The target is a bacterial adenylate kinase.

Target sequence: MSSTVYKVFFFGPQGSGKGTQAELLAKRLNVPAFGMGQLCREAIASQSEMGKEIDAVVKRGELVSDHIAAELFRQRLQRPDTAHGYIMDGYPRNASQAQAFTFDTPTHVVVIEIPEEESVRRLSVRLTCDRCSKVYAMKEGFQVGNACECEGKLFQRSDDTPAAIEKRLEIYEHDTKPIIDRYAKAGIVYRIDGVGTVKTIERRIAKAIGLRSKK

Starting binder: SSLAERFIGLSPDEFGAAYRELASQIKDPAERENLRRRLRGIAFFFYINGDDAKADAIIKKIDQ

In silico complex, binder last:
């Protein structure tokens, strides 16, 4: 095991493939990867007092507060599997979340970049498994209702319409990019061309953050 | 982590001195670079809270 500890925060617009790349890097580094949505779901399932509060907020159609989000992350970092590093996917997303995040720092901020029109194209054909959340594409011969390899069913998210996609991209531009710019001023941002195969992008990330190539 | 909490409260001069002491104990250049990245991440706290002067001073101390 390398003595170097990697704490990698992934950023990128919807459709950039950042979740896939976060999983691949986590497997390579043998560290956990998580995002705020996953942490919320786990807290709800645990039936803790905070989990019950999160459940109530989500059932009302509201967002969890930045304080709750930070506390979920802080608690996750107390678990021993993060002792040698971790990957955080899509947090912090705005200035309030960034200001609440005072208990750790990333070593690397990986930003996967794609043109807006590529994001729209990818999301317009995206299918998601309702059980394991694995992503498929209609262009690969899949369609709504097909079975995932985990036996869940493929569906198209209701927010993958062109108008909803464009709105989410605008929010990313206004809320998240300024956070990335501040990490860039700190000198720990690595911008990755997200156009290419999954393997090509994986190699670009590994090279950027100083991992040796596999042979 | 405890490293971030320890360093956040330091003045830029104290920050630089603490960094140099820790870095002098690390022989592996990759480990030294990882320490630098971690401490540069602390400057982010100051950037996001509008204290760019302190953030810039910290970066300068780390880059020496």

Every structure described here, and every gain or loss in binding, came from computation rather than measurement.

Applied to the starting design, N34K, I48G and D63E were predicted to strongly disfavor binding. The binder's Ile48 had nestled against target Ala95, Ala98, Gln99 and Arg182, and its Asn34 had hydrogen-bonded to the backbone of target Val5. The variant had no reliable pose. Glycine has no side chain and weakens helices, making I48G a plausible but unproven cause.

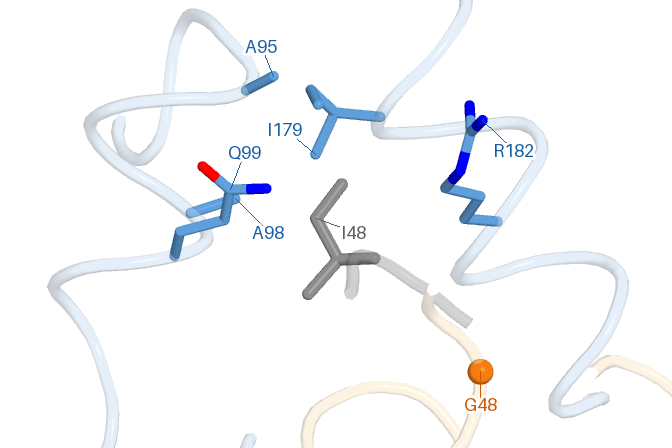
I48G, overlaid on the earlier pose near target Ala95, Ala98, Gln99 and Arg182, with the old side chain gray, the new one orange and target residues blue. Dashes in these pictures mark polar contacts in a single prediction; the text counts only contacts that most of the models share.

Carrying A4Y and F44H, the binder was predicted to bind far worse than the starting design. Its Ala4 had only grazed target Thr105, but its Phe44 had lain against Ala98, Ile179, Arg182 and Tyr183. No convincing complex emerged, perhaps because polar histidine suited that largely nonpolar patch poorly.

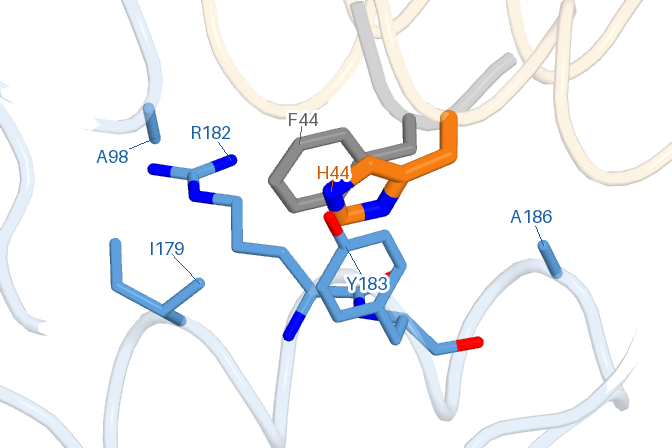
F44H beside target Ala98, Ile179, Arg182 and Tyr183.

In the F44K and F45L variant, modelled recognition of the target was much poorer than at the start. The binder lost both the ring at 44 and the neighboring one, which had rested on target Thr102. Its placement became uncertain, and a lysine charge near target Arg182 may have contributed.

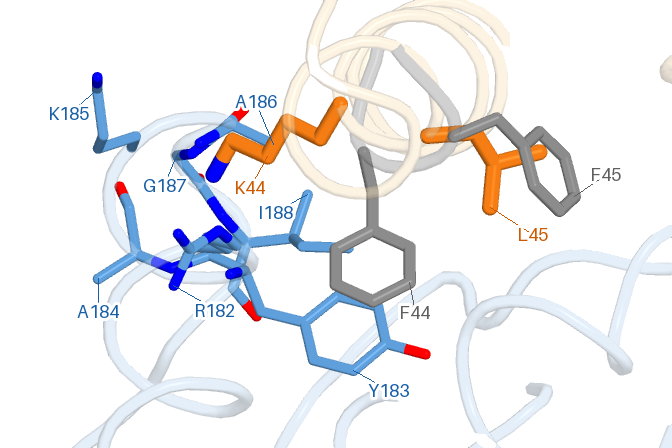
F44K and F45L, overlaid on the earlier pose near target Arg182, Tyr183 and Ala186.

Once E31N, R38L and G41K were made, the binder was expected to hold the target far more loosely. Its Glu31 had touched target Ser3, and its Arg38 had formed a salt bridge with Asp104, although close to the target's positive Lys7. Leucine cannot form that bridge, and lysine added bulk where Gly41 had skimmed target Thr105 and Ile188. Without a dependable pose, neither explanation could be checked.

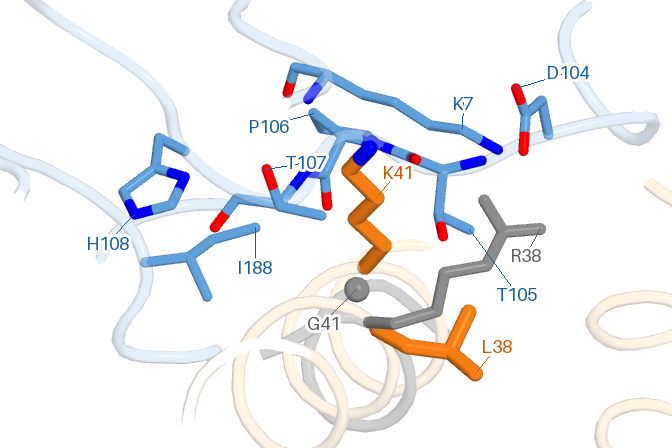
R38L and G41K, overlaid on the earlier pose near target Lys7, Asp104, Thr105 and Ile188.

The predicted grip of the F44Y, F45V and D52N variant loosened greatly. These mutations added a hydroxyl to the binder's ring at 44, shrank its neighbor and removed the charge that had paired with target Lys185. The model could not settle on a complex, so the cost of each remained unknown.

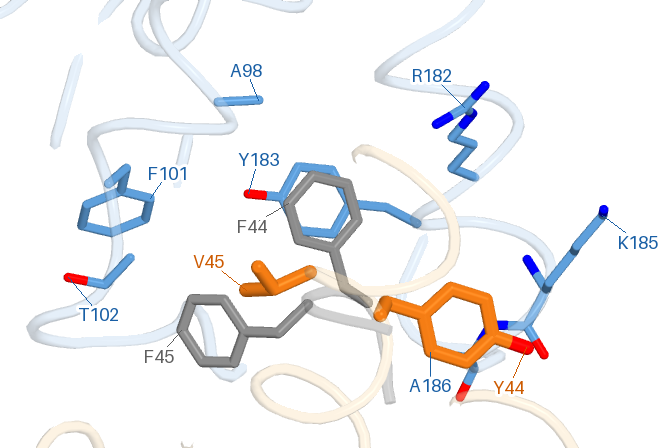
F44Y and F45V beside target Ala98, Thr102, Arg182 and Tyr183.

As a result of A4P, predicted affinity was gained over the starting design. Where alanine had brushed target Thr105, proline sat against Phe103 and Asp104. Proline is often tolerated in a helix's first turn, and its ring probably gave this target loop a firmer surface to meet. This became the best design so far.

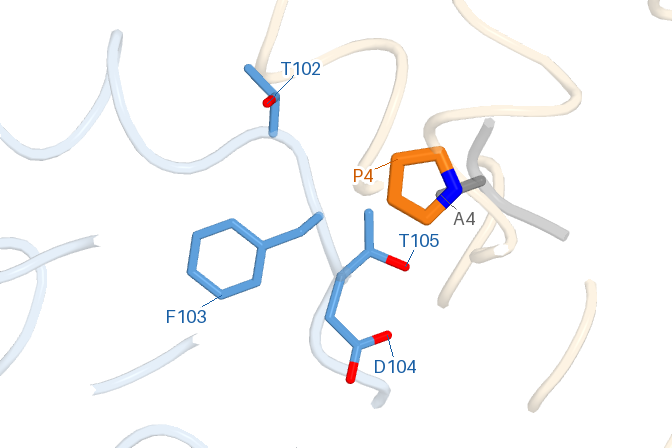
A4P beside target Phe103, Asp104 and Thr105.

Applied to that design, P4E disfavored binding in the prediction. The glutamate hydrogen-bonded to target Thr105, but gave up proline's packing and placed a negative charge near Asp104. The binder's Arg38 also lost its salt bridge to that aspartate. The new hydrogen bond apparently did not make up for these changes, and proline stayed.

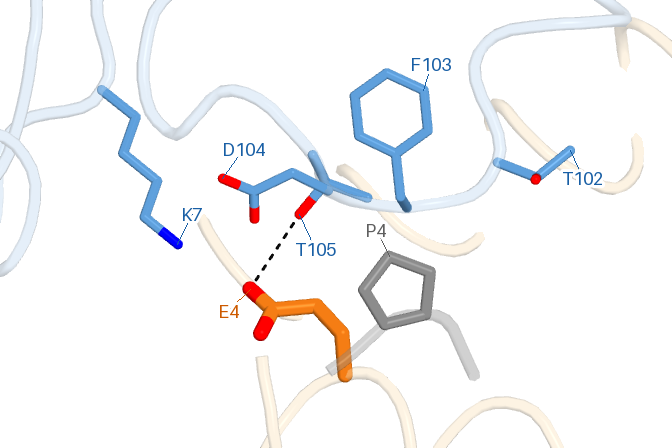
P4E beside target Phe103, Asp104 and Thr105.

Carrying S2T and I8L, the binder was predicted to bind better than the best design so far. Its Thr2 only grazed target Phe103, whose backbone the serine had hydrogen-bonded, and its Leu8 stayed as marginal to Thr102 as isoleucine had been. Elsewhere, binder Phe45 gained contact with target Thr105. The contacts did not clearly explain the improvement, but both mutations were kept.

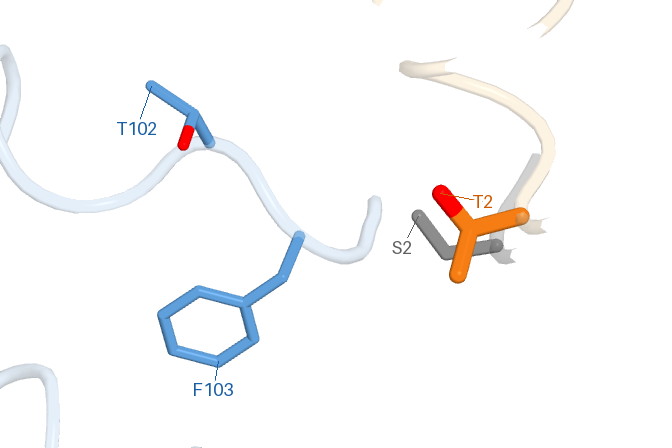
S2T beside target Thr102 and Phe103.

In the R40H and Y47Q variant, computed recognition was far poorer than in the best design so far. The binder's Arg40 had hydrogen-bonded to the backbone of target Ala186 and leaned on Ile188, while its Tyr47 had covered Arg182, Lys185 and Ala186. No trustworthy pose remained. Histidine's shorter reach and the loss of tyrosine's broad face may both have mattered.

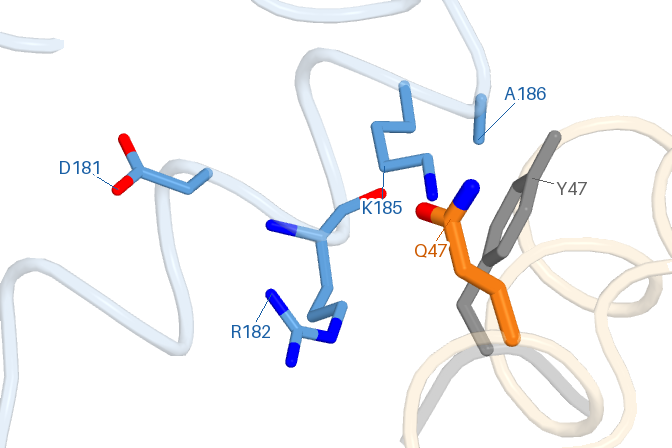
Y47Q, overlaid on the earlier pose near target Arg182, Lys185 and Ala186.

Once P4D, A30S and N49S were made, the binder was expected to grip much more loosely than the best design so far. Its Pro4 had fitted against target Thr102, Phe103 and Asp104, its Asn49 had hydrogen-bonded to Gln99, and its Ala30 had made little contact. The new arrangement was unresolved, though another acid near Asp104 was a reasonable suspect.

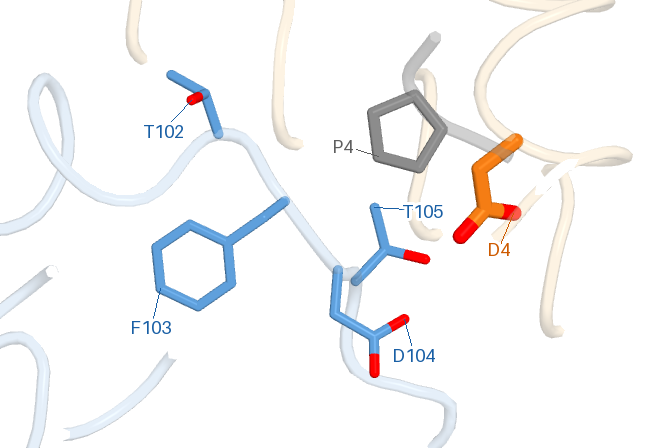
P4D beside target Thr102, Phe103 and Asp104.

With R37K and R38K, the modelled grip loosened sharply relative to the best design so far. The binder's Arg37 had hydrogen-bonded to target His108 and Tyr190, and its Arg38 had paired with Asp104. Both charges were preserved, yet no reliable complex formed. This suggested that arginine's reach or its flat hydrogen-bonding group mattered at one or both positions.

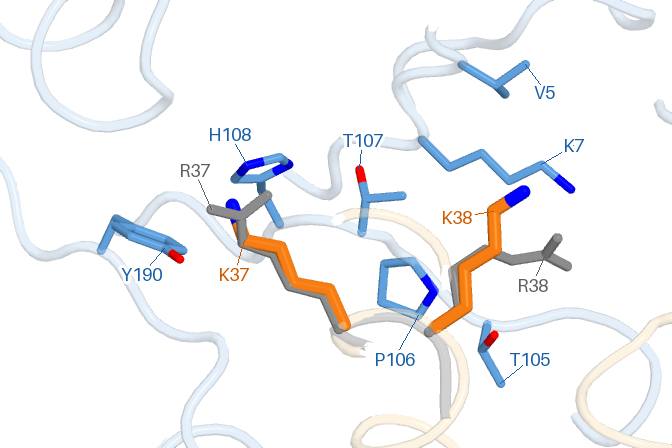
R37K and R38K, overlaid on the earlier pose near target Lys7, His108 and Tyr190.

As a result of R40H and F44P, much predicted affinity was lost against the best design so far. The binder gave up the arginine reaching target Ala186 and the ring lying on Ile179 and Tyr183, and could not be placed with confidence. Position 44 lies within the main contact helix, which proline would probably distort.

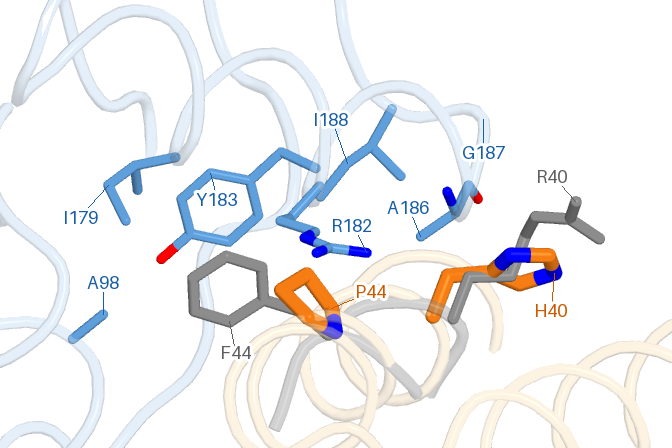
F44P and R40H beside target Ile179, Tyr183, Ala186 and Ile188.

Applied to the best design so far, R38Y and F44L were computed to disfavor binding heavily. The binder's Tyr38 still touched target Lys7, but made a hydrogen bond to Asp104 in place of the salt bridge. Its Leu44 reached Pro106 and Tyr183 while losing Ala98, Ile179 and Arg182. Being nonpolar was perhaps not enough at 44, although the tyrosine may have shared the blame.

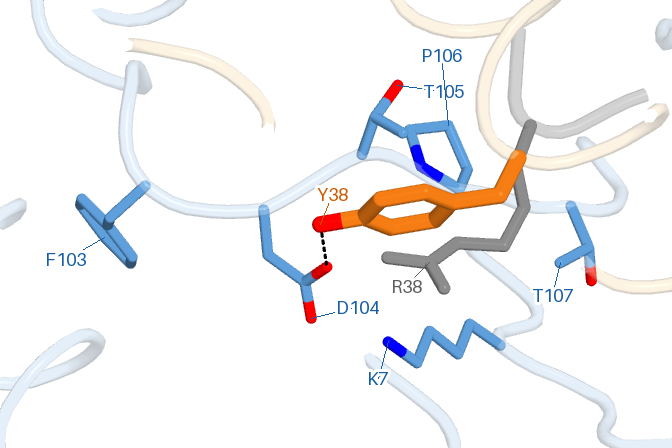
R38Y beside target Lys7, Asp104 and Thr105.

Carrying P4A, R38Q and F45I, the binder was predicted to bind far worse than the best design so far. Its Gln38 hydrogen-bonded to target Lys7 but formed no salt bridge. Its Ala4 withdrew to light contact, and its Ile45 kept Thr102 while losing Phe101 and Thr105. Reverting the helpful proline probably accounted for some of the decline.

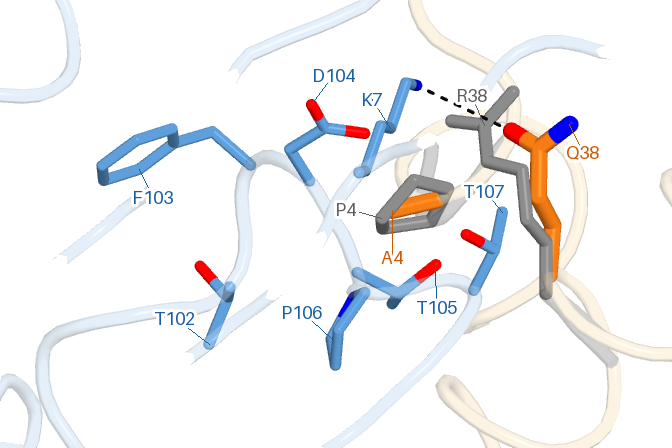
R38Q and P4A beside target Lys7, Thr102, Phe103 and Asp104.

In the A30G and E31K variant, predicted recognition was poorer than in the best design so far. The binder's Gly30 remained peripheral, near target Thr4, while its Lys31 actually touched Ser3 more fully than glutamate had. These contacts did not explain the loss, though glycine may have destabilized the helix.

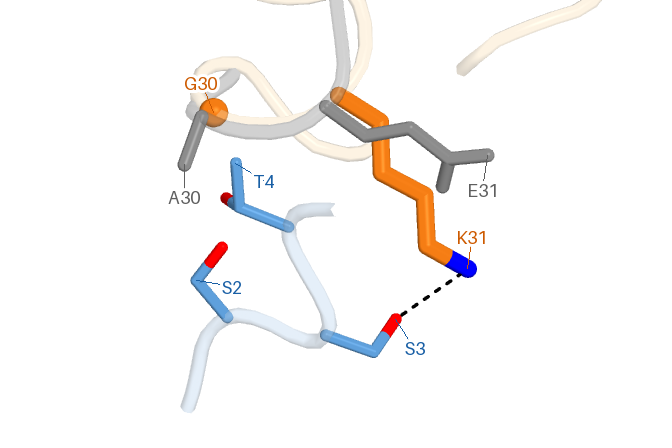
E31K and A30G beside target Ser2, Ser3 and Thr4.

Once R37L was made, the binder was expected to grip more loosely than the best design so far. Leucine kept contact with target Thr107 and Ile188 but lost the hydrogen bonds to His108 and Tyr190. This lone mutation showed that arginine was preferred, probably because its polar tip reached partners that leucine could not use.

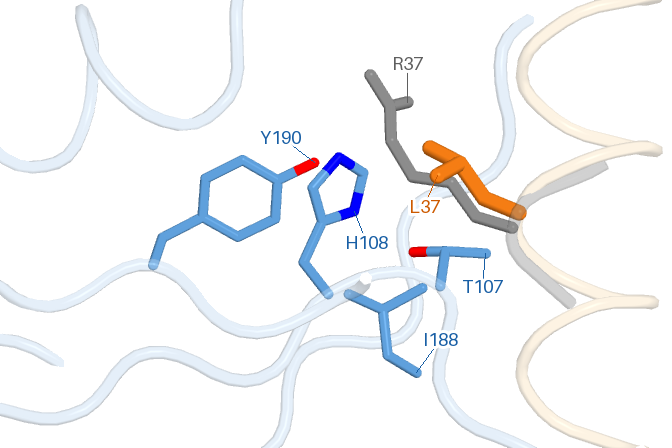
R37L beside target Thr107, His108, Ile188 and Tyr190.

The predicted grip of the N34T, R38E and F45Q variant tightened relative to the best design so far. The binder's Glu38 formed a salt bridge with target Lys7, replacing an arginine that had paired with Asp104 but sat near that like-charged lysine. Its Gln45 traded aromatic packing for hydrogen bonds to the backbone of target Ala98 and Phe101. Its Thr34 lost the hydrogen bond to target Val5. Better polar matching at 38 and 45 plausibly outweighed the losses, though no mutation was tested alone. All three were kept.

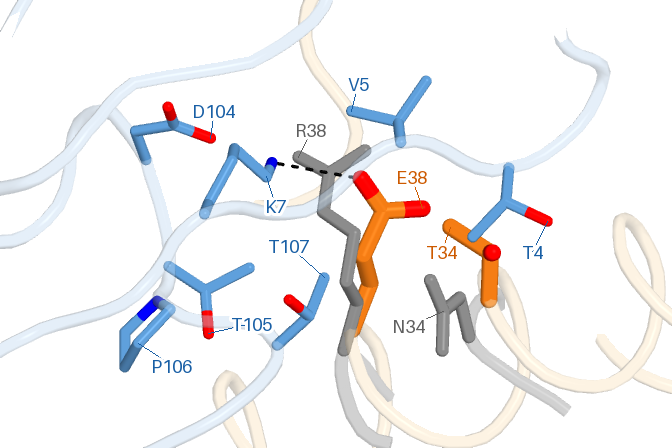
R38E and N34T beside target Val5, Lys7, Asp104 and Thr105.

That design was the best overall, combining S2T, A4P, I8L, N34T, R38E and F45Q. It had a confidently modelled interface and was predicted to bind far better than the start.

Final binder: STLPERFLGLSPDEFGAAYRELASQIKDPAERETLRRELRGIAFQFYINGDDAKADAIIKKIDQ

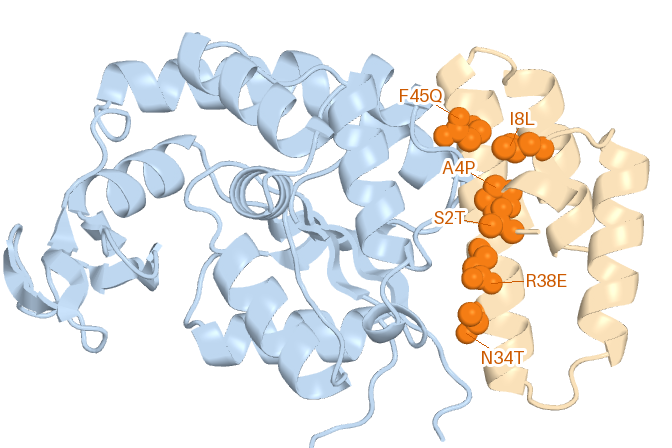
The final complex, with the target pale blue, the binder pale orange and the side chains that differ from the start as orange spheres.

For this target, the predictions favor a binder helix that lays Phe44, Tyr47 and Ile48 across the target's helical surface around Ala98, Ile179, Arg182 and Ala186. Every design that replaced one of these fared far worse, though always alongside other mutations. Around that core, the best design used Arg37 to reach target Tyr190, Arg40 and Gln45 to bond with target backbone, and Asn49 to meet Gln99. Its Glu38 and Asp52 paired with target Lys7 and Lys185.

The clearest individual preferences were for proline at binder position 4 and arginine at 37. The predictions argue against an acid at 4 near target Asp104 and against leucine at 37, and, less directly, against losing the phenylalanine at 44 or introducing glycine or proline into the main contact helix.